Fitting a nanobody to heat shock protein 15

An alanine-rich surface poses a chemical problem for a binder: its small methyl groups offer little to grip, and only its backbone can form hydrogen bonds. This site on bacterial heat shock protein 15 combines such a helix with neighboring strands and loops, where charged and hydrophobic side chains sit close together.

The target sequence is: MTTVNESAGMRLDKWLWAARFFKTRSLASQAVGGGKVHLNGARVKPSHAVRPGDELTVQRGHERYIVTVSGLDAQRRQAVEAQKLYTETAASRAARDALREDRRLQRQAEPAPQRRPDKRQRRQLREFRGRD

The starting nanobody is: EVQLVESGGGLVQAGGSLRLSCAASGSLSRFYYAGWYRQAPGKQRVVVASIAYKGGTSYSNSVKGRFTISRDNAKNTVYLQMNSLKPEDTAVYYCWLWDKYLNDYWGQGTQVTVSS

A model of the two together, with the target as the first chain:
Amino acid sequence: MTTVNESAGMRLDKWLWAARFFKTRSLASQAVGGGKVHLNGARVKPSHAVRPGDELTVQRGHERYIVTVSGLDAQRRQAVEAQKLYTETAASRAARDALREDRRLQRQAEPAPQRRPDKRQRRQLREFRGRD
Amino acid sequence: EVQLVESGGGLVQAGGSLRLSCAASGSLSRFYYAGWYRQAPGKQRVVVASIAYKGGTSYSNSVKGRFTISRDNAKNTVYLQMNSLKPEDTAVYYCWLWDKYLNDYWGQGTQVTVSS
């Protein structure tokens, strides 16, 4: 059994993979480097050490999770064990629930499917290459 | 454009109280998450307290029972009531919030100094 020294910490990208926030180390590293993960409110490198008590903000798609690191583990275990490595804050859970509910209610209140500007149309408008 | 205006910091004797405010100006219709972070000289920024749009609060262990986070949704304002202040609470306090599109907004920071 490999014991991780908690005072020294472990790489953030490896921790994210071990905690099952990302399926692979490479995806975790890309997420950190791409600004989808913040440590104590700041952007850091994938190799940055993470320690118990640190706060992580992890964005996955349209969800943002704010968790406190509870433990370190060099191995990626089954989901039940991996979930013990962190604790989602009550404020994070409540914010995600509120946002999900607002999005659901907005979809229910929308009329029959409407035509929307597609990605191409929005890109053209932002670039200001042509005329509307 | 949304800007955050922090106020309420200052110098206070140990045992005293301060109330920090963070008001969102501009066109922000609501924020779904807000938090207070602090950074003491020579140390990492750490979370102090956070609050969701409809309840749900979280506190670091070092401030539980002494600090209370609250919000006034009509004013898009977040408050941090700090009681029983200690010298170790000395730091620059930053407000952070995010909207429904996950855009981040940060305050410039307000100094809190607690003298013994």
């Amino acid at each position: 059994m490999t014991t991780v020294n908690e005072s020294a910490g472990m790489r953030l990208d490896k921790w994210l993979w071990a905690a099952r926030f990302f399926k692979t180390r490479s995806l975790a590293s890309q997420a950190v480097g791409g600004g989808k993960v913040h440590l104590n409110g700041a952007r850091v490198k994938p190799s940055h050490a993470v320690r118990p008590g640190d706060e992580l903000t992890v964005q996955r798609g349209h969800e943002r999770y704010i968790v406190t690191v509870s433990g370190l583990d060099a191995q990626r275990r089954q989901a039940v064990e991996a979930q013990k490595l962190y604790t989602e804050t009550a404020a994070s859970r409540a914010a995600r629930d509120a946002l999900r509910e607002d999005r659901r209610l907005q979809r229910q209140a929308e009329p029959a499917p409407q035509r929307r500007p597609d990605k191409r149309q929005r890109r053209q408008l932002r670039e200001f290459r042509g005329r509307d | 454009e949304v800007q955050l205006v922090e106020s309420g910091g200052g110098l206070v004797q140990a045992g005293g109280s301060l109330r920090l405010s963070c008001a969102a100006s501009g066109s922000l219709s609501r924020f779904y998450y807000a938090g207070w972070y602090r950074q003491a000289p020579g140390k990492q920024r750490v979370v102090v307290a956070s609050i969701a749009y409809k309840g749900g609060t979280s506190y670091s262990n070092s401030v539980k029972g002494r600090f209370t986070i609250s919000r006034d949704n009509a004013k898009n304002t977040v408050y941090l009531q700090m009681n029983s202040l200690k010298p170790e609470d000395t730091a620059v306090y930053y407000c952070w919030l995010w909207d429904k599109y996950l855009n981040d907004y940060w305050g410039q920071g307000t100094q809190v100094t607690v003298s013994s």

All structures and binding outcomes here are computed predictions, not measurements. Residues are numbered sequentially along each chain, not by an antibody scheme, and CDR1, CDR2 and CDR3 are the nanobody's binding loops. Each trial makes one or more replacements in the running best, which is initially the starting design.

The first trial is S58D in CDR2, where the serine hydrogen bonds to the backbone of target Ala90 and Ala91. What is the expected effect? It is expected to enhance binding, and it joins the running best. The aspartate keeps those bonds and also rests against target Thr89 and Ala90. A negative charge often suits the exposed amides at the start of a helix, which may explain the gain.

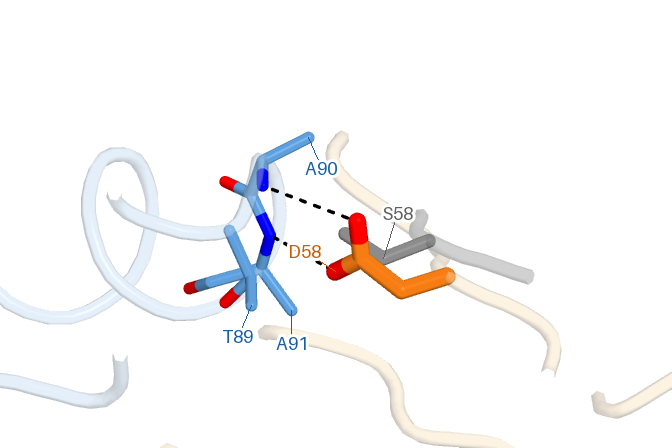
S58D beside target Thr89, Ala90 and Ala91, with the old side chain gray, the new one orange and target residues blue. Here and below, any dashes link polar atoms that lie close in one sampled model; some don't hold up in repeat predictions, and the text doesn't count them.

Y33I replaces a CDR1 tyrosine that lies against target Ile66, Ala91, Ser92 and Ala95. Is there any binding penalty? None is predicted, and no bonus either, so the tyrosine stays. Isoleucine still covers both alanines, although binder Trp98 loses touch with target Ala95. The aromatic ring appears dispensable.

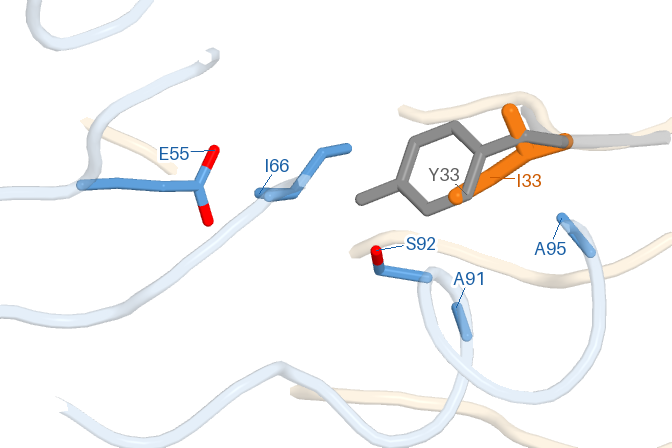
Y33I with target Ile66, Ala91, Ser92 and Ala95.

D104I changes the CDR3 aspartate that forms a salt bridge with target Arg64. Which way would binding move? Sharply downward, the prediction says, and the replacement is dropped. Isoleucine still touches the arginine but cannot balance its charge, suggesting that the ion pair matters more than simple contact.

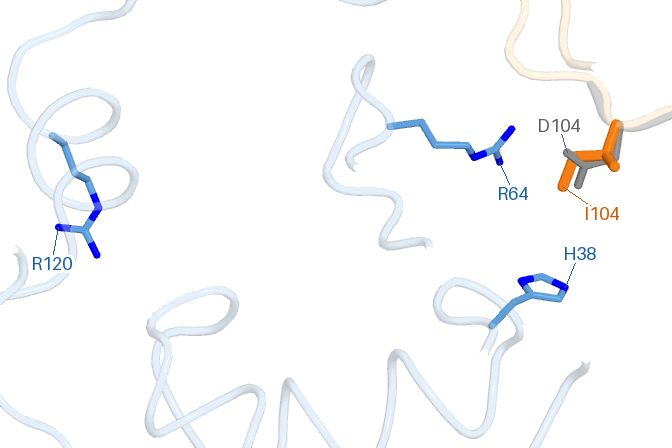
D104I with target His38, Arg64 and Arg120.

Y32V, S50Y, G56V and D58N come together. Binder Tyr32, in CDR1, meets target Ala98 and Leu99 and hydrogen bonds to Asp102. In CDR2, Ser50 and Gly56 graze the helix around target Ala91, while Asp58 holds its backbone. Does this variant bind better or worse? Far worse by prediction, so it is set aside. No reliable binding arrangement emerges, and the blame cannot be assigned to any one replacement.

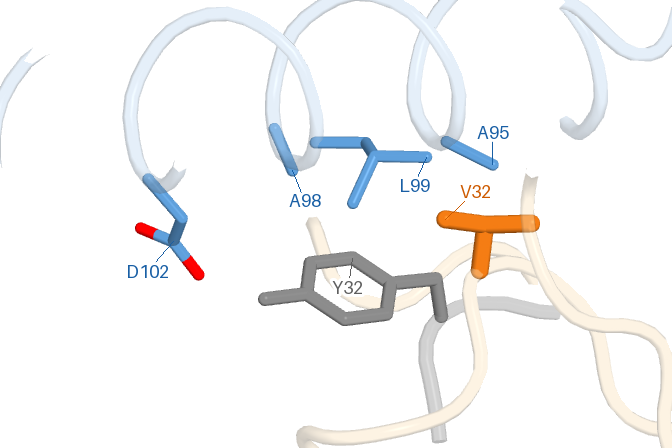
Y32V, overlaid on the earlier design's pose, with target Ala98, Leu99 and Asp102.

Y105P alters a CDR3 tyrosine with no lasting target contact. Does it hurt? Yes, predicted binding falls steeply, and the tyrosine stays. The nanobody shifts, gaining some contacts while its Leu102 loses target His62 and a backbone hydrogen bond to Arg64. Proline makes no steady contact either, so it probably acts by constraining the loop's backbone.

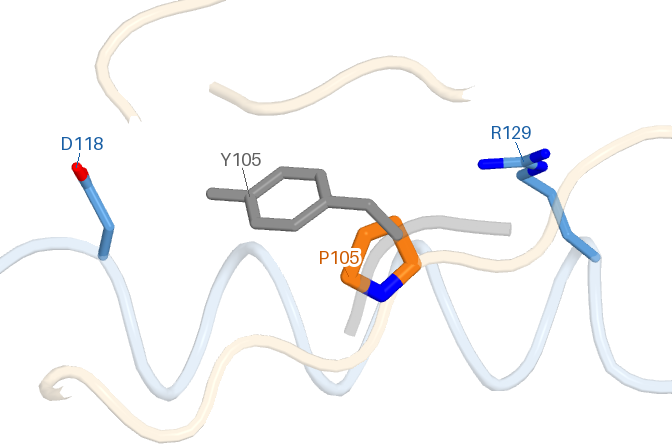
Y105P with target Asp118 and Arg129.

S50I enlarges the CDR2 serine that just brushes target Ala91. What effect should we expect? Binding is expected to diminish greatly, so serine is kept. The complex cannot be modeled with confidence, but a bulky, branched side chain may disturb the fit against the helix.

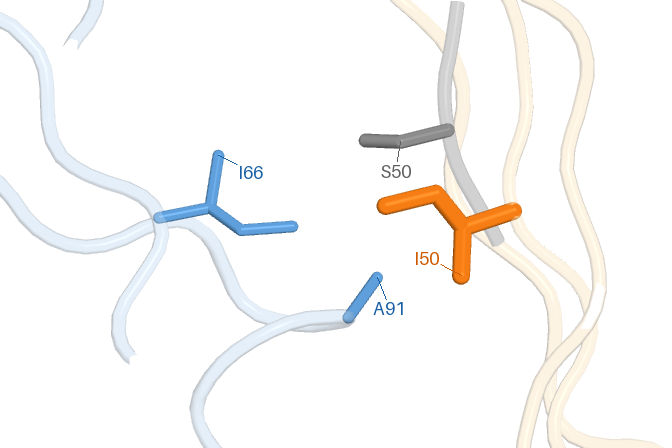
S50I with target Ile66 and Ala91.

W98V replaces the CDR3 tryptophan that touches target Arg64 and Ala95. Does it carry a penalty? Yes, a large predicted one, and it is discarded. The variant finds no convincing placement. Valine is plausibly too short to fill the space between the target's strand and helix.

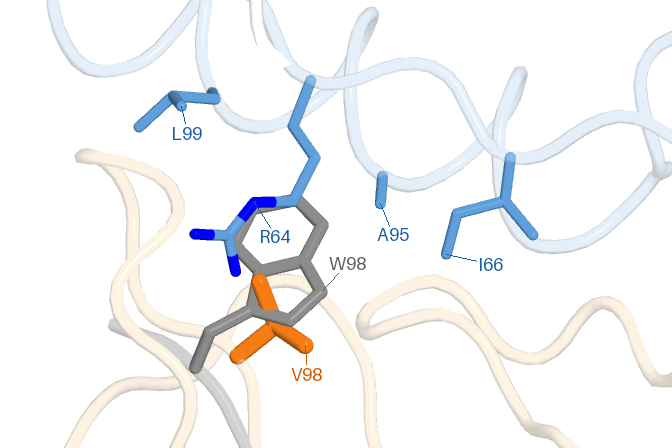
W98V, overlaid on the earlier design's pose, with target Arg64, Ile66 and Ala95.

L102F changes a CDR3 leucine that contacts target Gln59, His62 and Arg64, with a backbone hydrogen bond to the last. Where would binding go? Upward in the prediction, and L102F is carried forward. The hydrogen bond disappears, but phenylalanine keeps those neighbors and reaches target Glu63 and Leu99, while binder Trp98 gains target Ile66. The broader packing probably outweighs the lost bond.

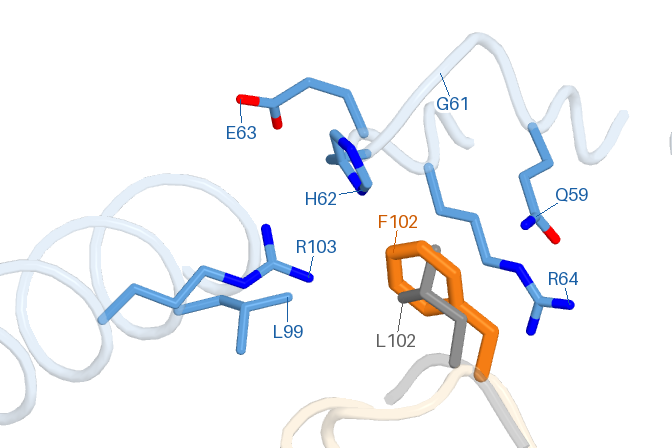
L102F with target Gln59, His62, Glu63, Arg64 and Leu99.

The next trial combines Y32W, Y33F, I51Y and D58E. The binder's two tyrosines cover the target helix and Ile66, its Ile51 in CDR2 skims target Ala91, and its Asp58 bonds to the start of the helix. Is binding better or worse? It is predicted to be much worse, and none is kept.

Binder Trp32 lacks the hydrogen bond to target Asp102, Phe33 retains only target Ile66, and Glu58 loses the bond to target Ala91. Binder Tyr51 has no stable contact, and Lys100 takes over from Arg30 in pairing with target Asp102. A looser hold on the helix is a likely cause, though the replacements cannot be judged separately.

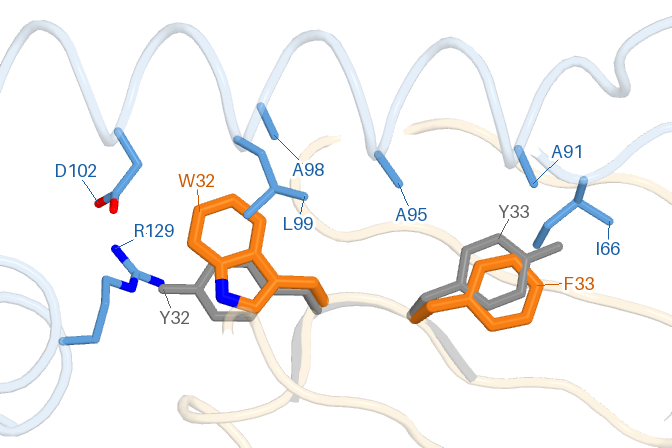
Y32W and Y33F, with the old binder overlaid on the new pose, near target Ile66, Ala95, Leu99 and Asp102.

A52L replaces a CDR2 alanine nestled among target Ala91, Ala94 and Ala95. Does binding suffer? Yes, severely in the prediction, so alanine remains. No dependable complex results. Where methyl groups already meet, there is probably no room for leucine.

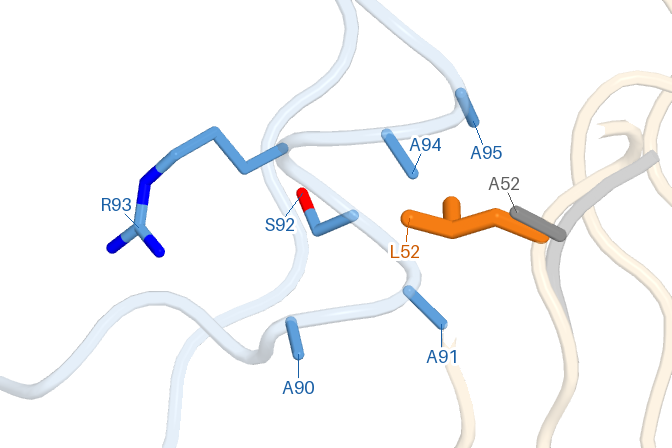
A52L, overlaid on the earlier design's pose, with target Ala91, Ala94 and Ala95.

Y33I, Y53K, G56V and K100R span all three loops. Binder Tyr33 lies on target Ile66 and the helix, while binder Tyr53 has no consistent partner. Binder Gly56 lightly touches target Ala90, Ala91 and Ala94, as binder Lys100 does target Leu99 and Arg103. What is their expected effect? They are expected to enhance binding, and all four enter the running best.

Binder Ile33 contacts target Ile66, Ala91 and Ala95, and Val56 settles onto the alanines that glycine only grazed. Binder Lys53 forms a salt bridge with target Asp102. Binder Arg100 makes a hydrogen bond to target Gln106 and a backbone one to Arg103, despite that residue's like charge. Meanwhile, the binder loses its Arg30 salt bridge and its Trp98 contact with target Ile66. The added packing and polar bonds could both contribute, but no single replacement can take the credit.

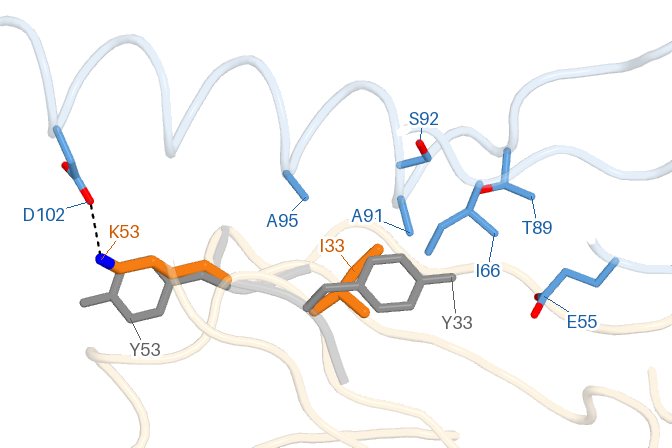
Y33I and Y53K with target Ile66, Ala91, Ala95 and Asp102.

D58Y replaces the binder aspartate that sits against target Thr89 and bonds to the Ala90 and Ala91 backbone. Is there a cost? Yes, a heavy one is predicted, and aspartate stays. The binding arrangement becomes uncertain, perhaps because a large neutral ring cannot imitate a compact carboxylate.

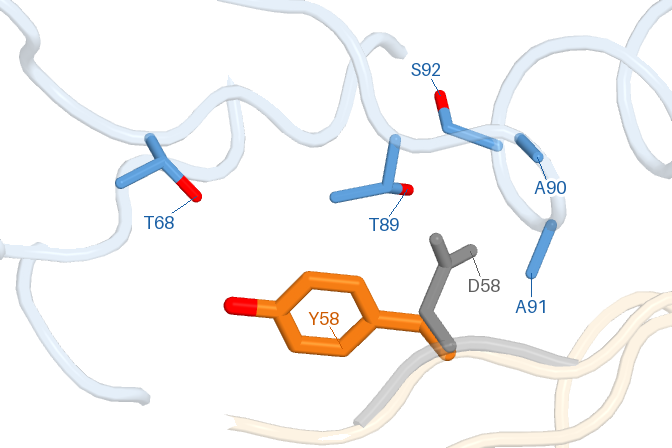
D58Y, overlaid on the earlier design's pose, with target Thr89, Ala90 and Ala91.

Y32T, S50A, K53R and K54Y follow. Binder Tyr32 and Lys53 both engage target Asp102, Ser50 brushes target Ala91, and Lys54 in CDR2 leans on target Ala98. Which direction would binding take? Far downward by prediction, so the set is dropped. The three CDR2 replacements preserve their contacts, but Thr32 reaches only target Leu99. Elsewhere, some packing is lost and CDR3 gains contacts with the strand. Losing the tyrosine is a plausible cause, though it is not tested alone.

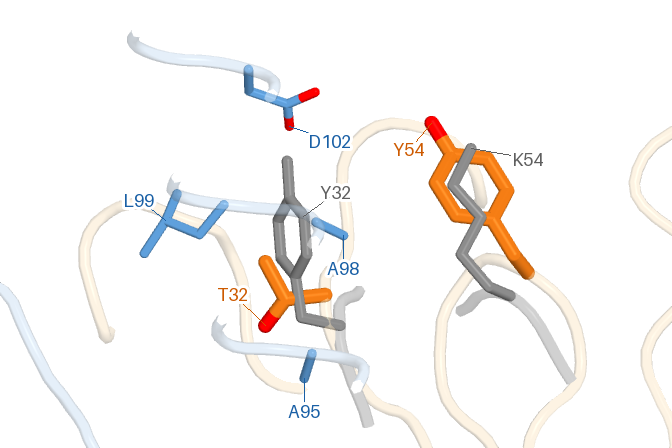
Y32T and K54Y with target Ala98, Leu99 and Asp102.

I33T, S50I, A52V and K54R alter binder residues facing target Ile66 and the helix from Ala91 to Ala98. Is this variant stronger or weaker? Its predicted binding is much weaker, and it is not kept. The nanobody shifts: its Ile50 meets target Ile66 and Arg54 stays on target Ala98, but Thr33 makes only faint contact, Val52 loses target Ala94 and Asp58 loses target Ala90. Extra bulk may displace the helix contacts, consistent with the result for S50I alone.

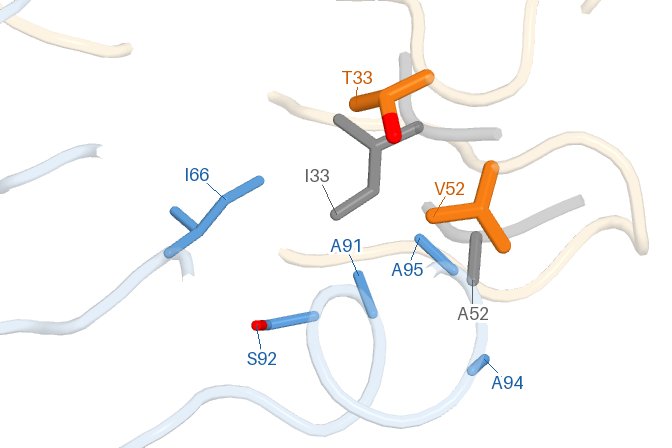
A52V and I33T with target Ile66, Ala91, Ala94 and Ala95.

W98Y revisits the binder tryptophan between target Arg64 and Ala95. Does it hurt? No, predicted binding is essentially unchanged, and the running best keeps tryptophan. Tyrosine retains only the arginine contact. Given the result with valine, a flat ring against that arginine may be what counts.

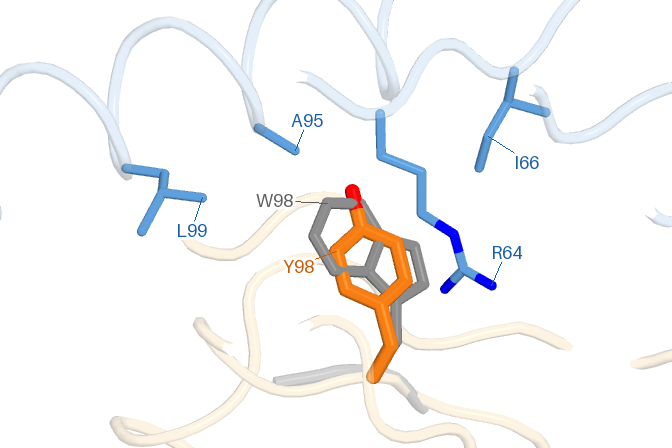
W98Y with target Arg64, Ile66 and Ala95.

A52S adds a hydroxyl to the binder alanine facing target Ala91, Ala94 and Ala95. What should that do? It is expected to have little effect, so alanine stays. Serine keeps the same neighbors, suggesting that size matters more than polarity here.

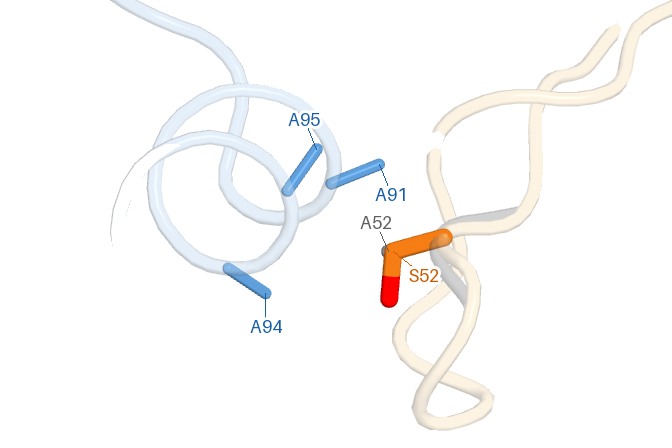
A52S with target Ala91, Ala94 and Ala95.

S50T, K54R, W98R and F102W change two CDR2 residues near target Ala91 and Ala98, plus two CDR3 rings touching target Arg64. Is there any penalty? Yes, a large one is predicted, and none is adopted. There is no trustworthy complex to inspect. Placing an arginine beside target Arg64 could cause repulsion, but the other replacements may contribute.

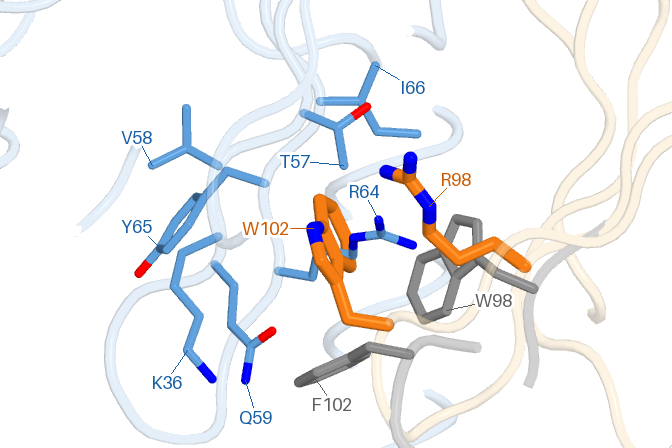
F102W and W98R, overlaid on the earlier design's pose, with target Gln59, Arg64 and Ile66.

Y32Q, K54L, D58Y and R100K replace binder residues that contact target Asp102, Ala98, Ala90 and Gln106, respectively. Where would binding move? Steeply downward in the prediction, leaving the running best unchanged. The variant has no reliable placement. D58Y was damaging alone and may be enough to explain this.

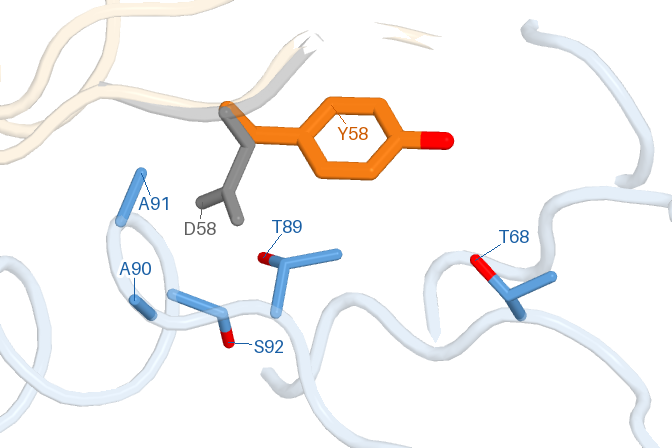
D58Y, overlaid on the earlier design's pose, with target Thr68, Thr89, Ala90 and Ala91.

The overall best carries Y33I, Y53K, G56V, S58D, K100R and L102F, and is predicted to bind far better than the starting design.

Its sequence is: EVQLVESGGGLVQAGGSLRLSCAASGSLSRFYIAGWYRQAPGKQRVVVASIAKKGVTDYSNSVKGRFTISRDNAKNTVYLQMNSLKPEDTAVYYCWLWDRYFNDYWGQGTQVTVSS

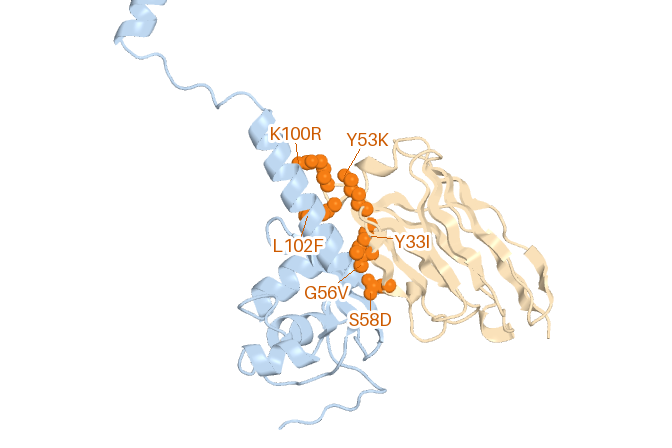
The final complex, with the target pale blue, the binder pale orange and side chains that differ from the start as orange spheres.

Along the target helix, the predictions favor an aspartate at binder position 58 to bond with the backbone, serine at 50, and alanine or serine at 52 for a close fit. Position 33 accepts isoleucine or tyrosine. Binder Val56, Lys53 and Arg100 supply packing and polar bonds, though their support comes only as a group. Binder Tyr32 also looks worth keeping for its bond to target Asp102, although it is never replaced alone.

Around target Arg64, the predictions favor aspartate at binder position 104, tryptophan or tyrosine at 98, and phenylalanine at 102. They argue against bulk at 50 or 52, tyrosine at 58, valine at 98, a hydrophobic substitute for the charge at 104, and proline at 105.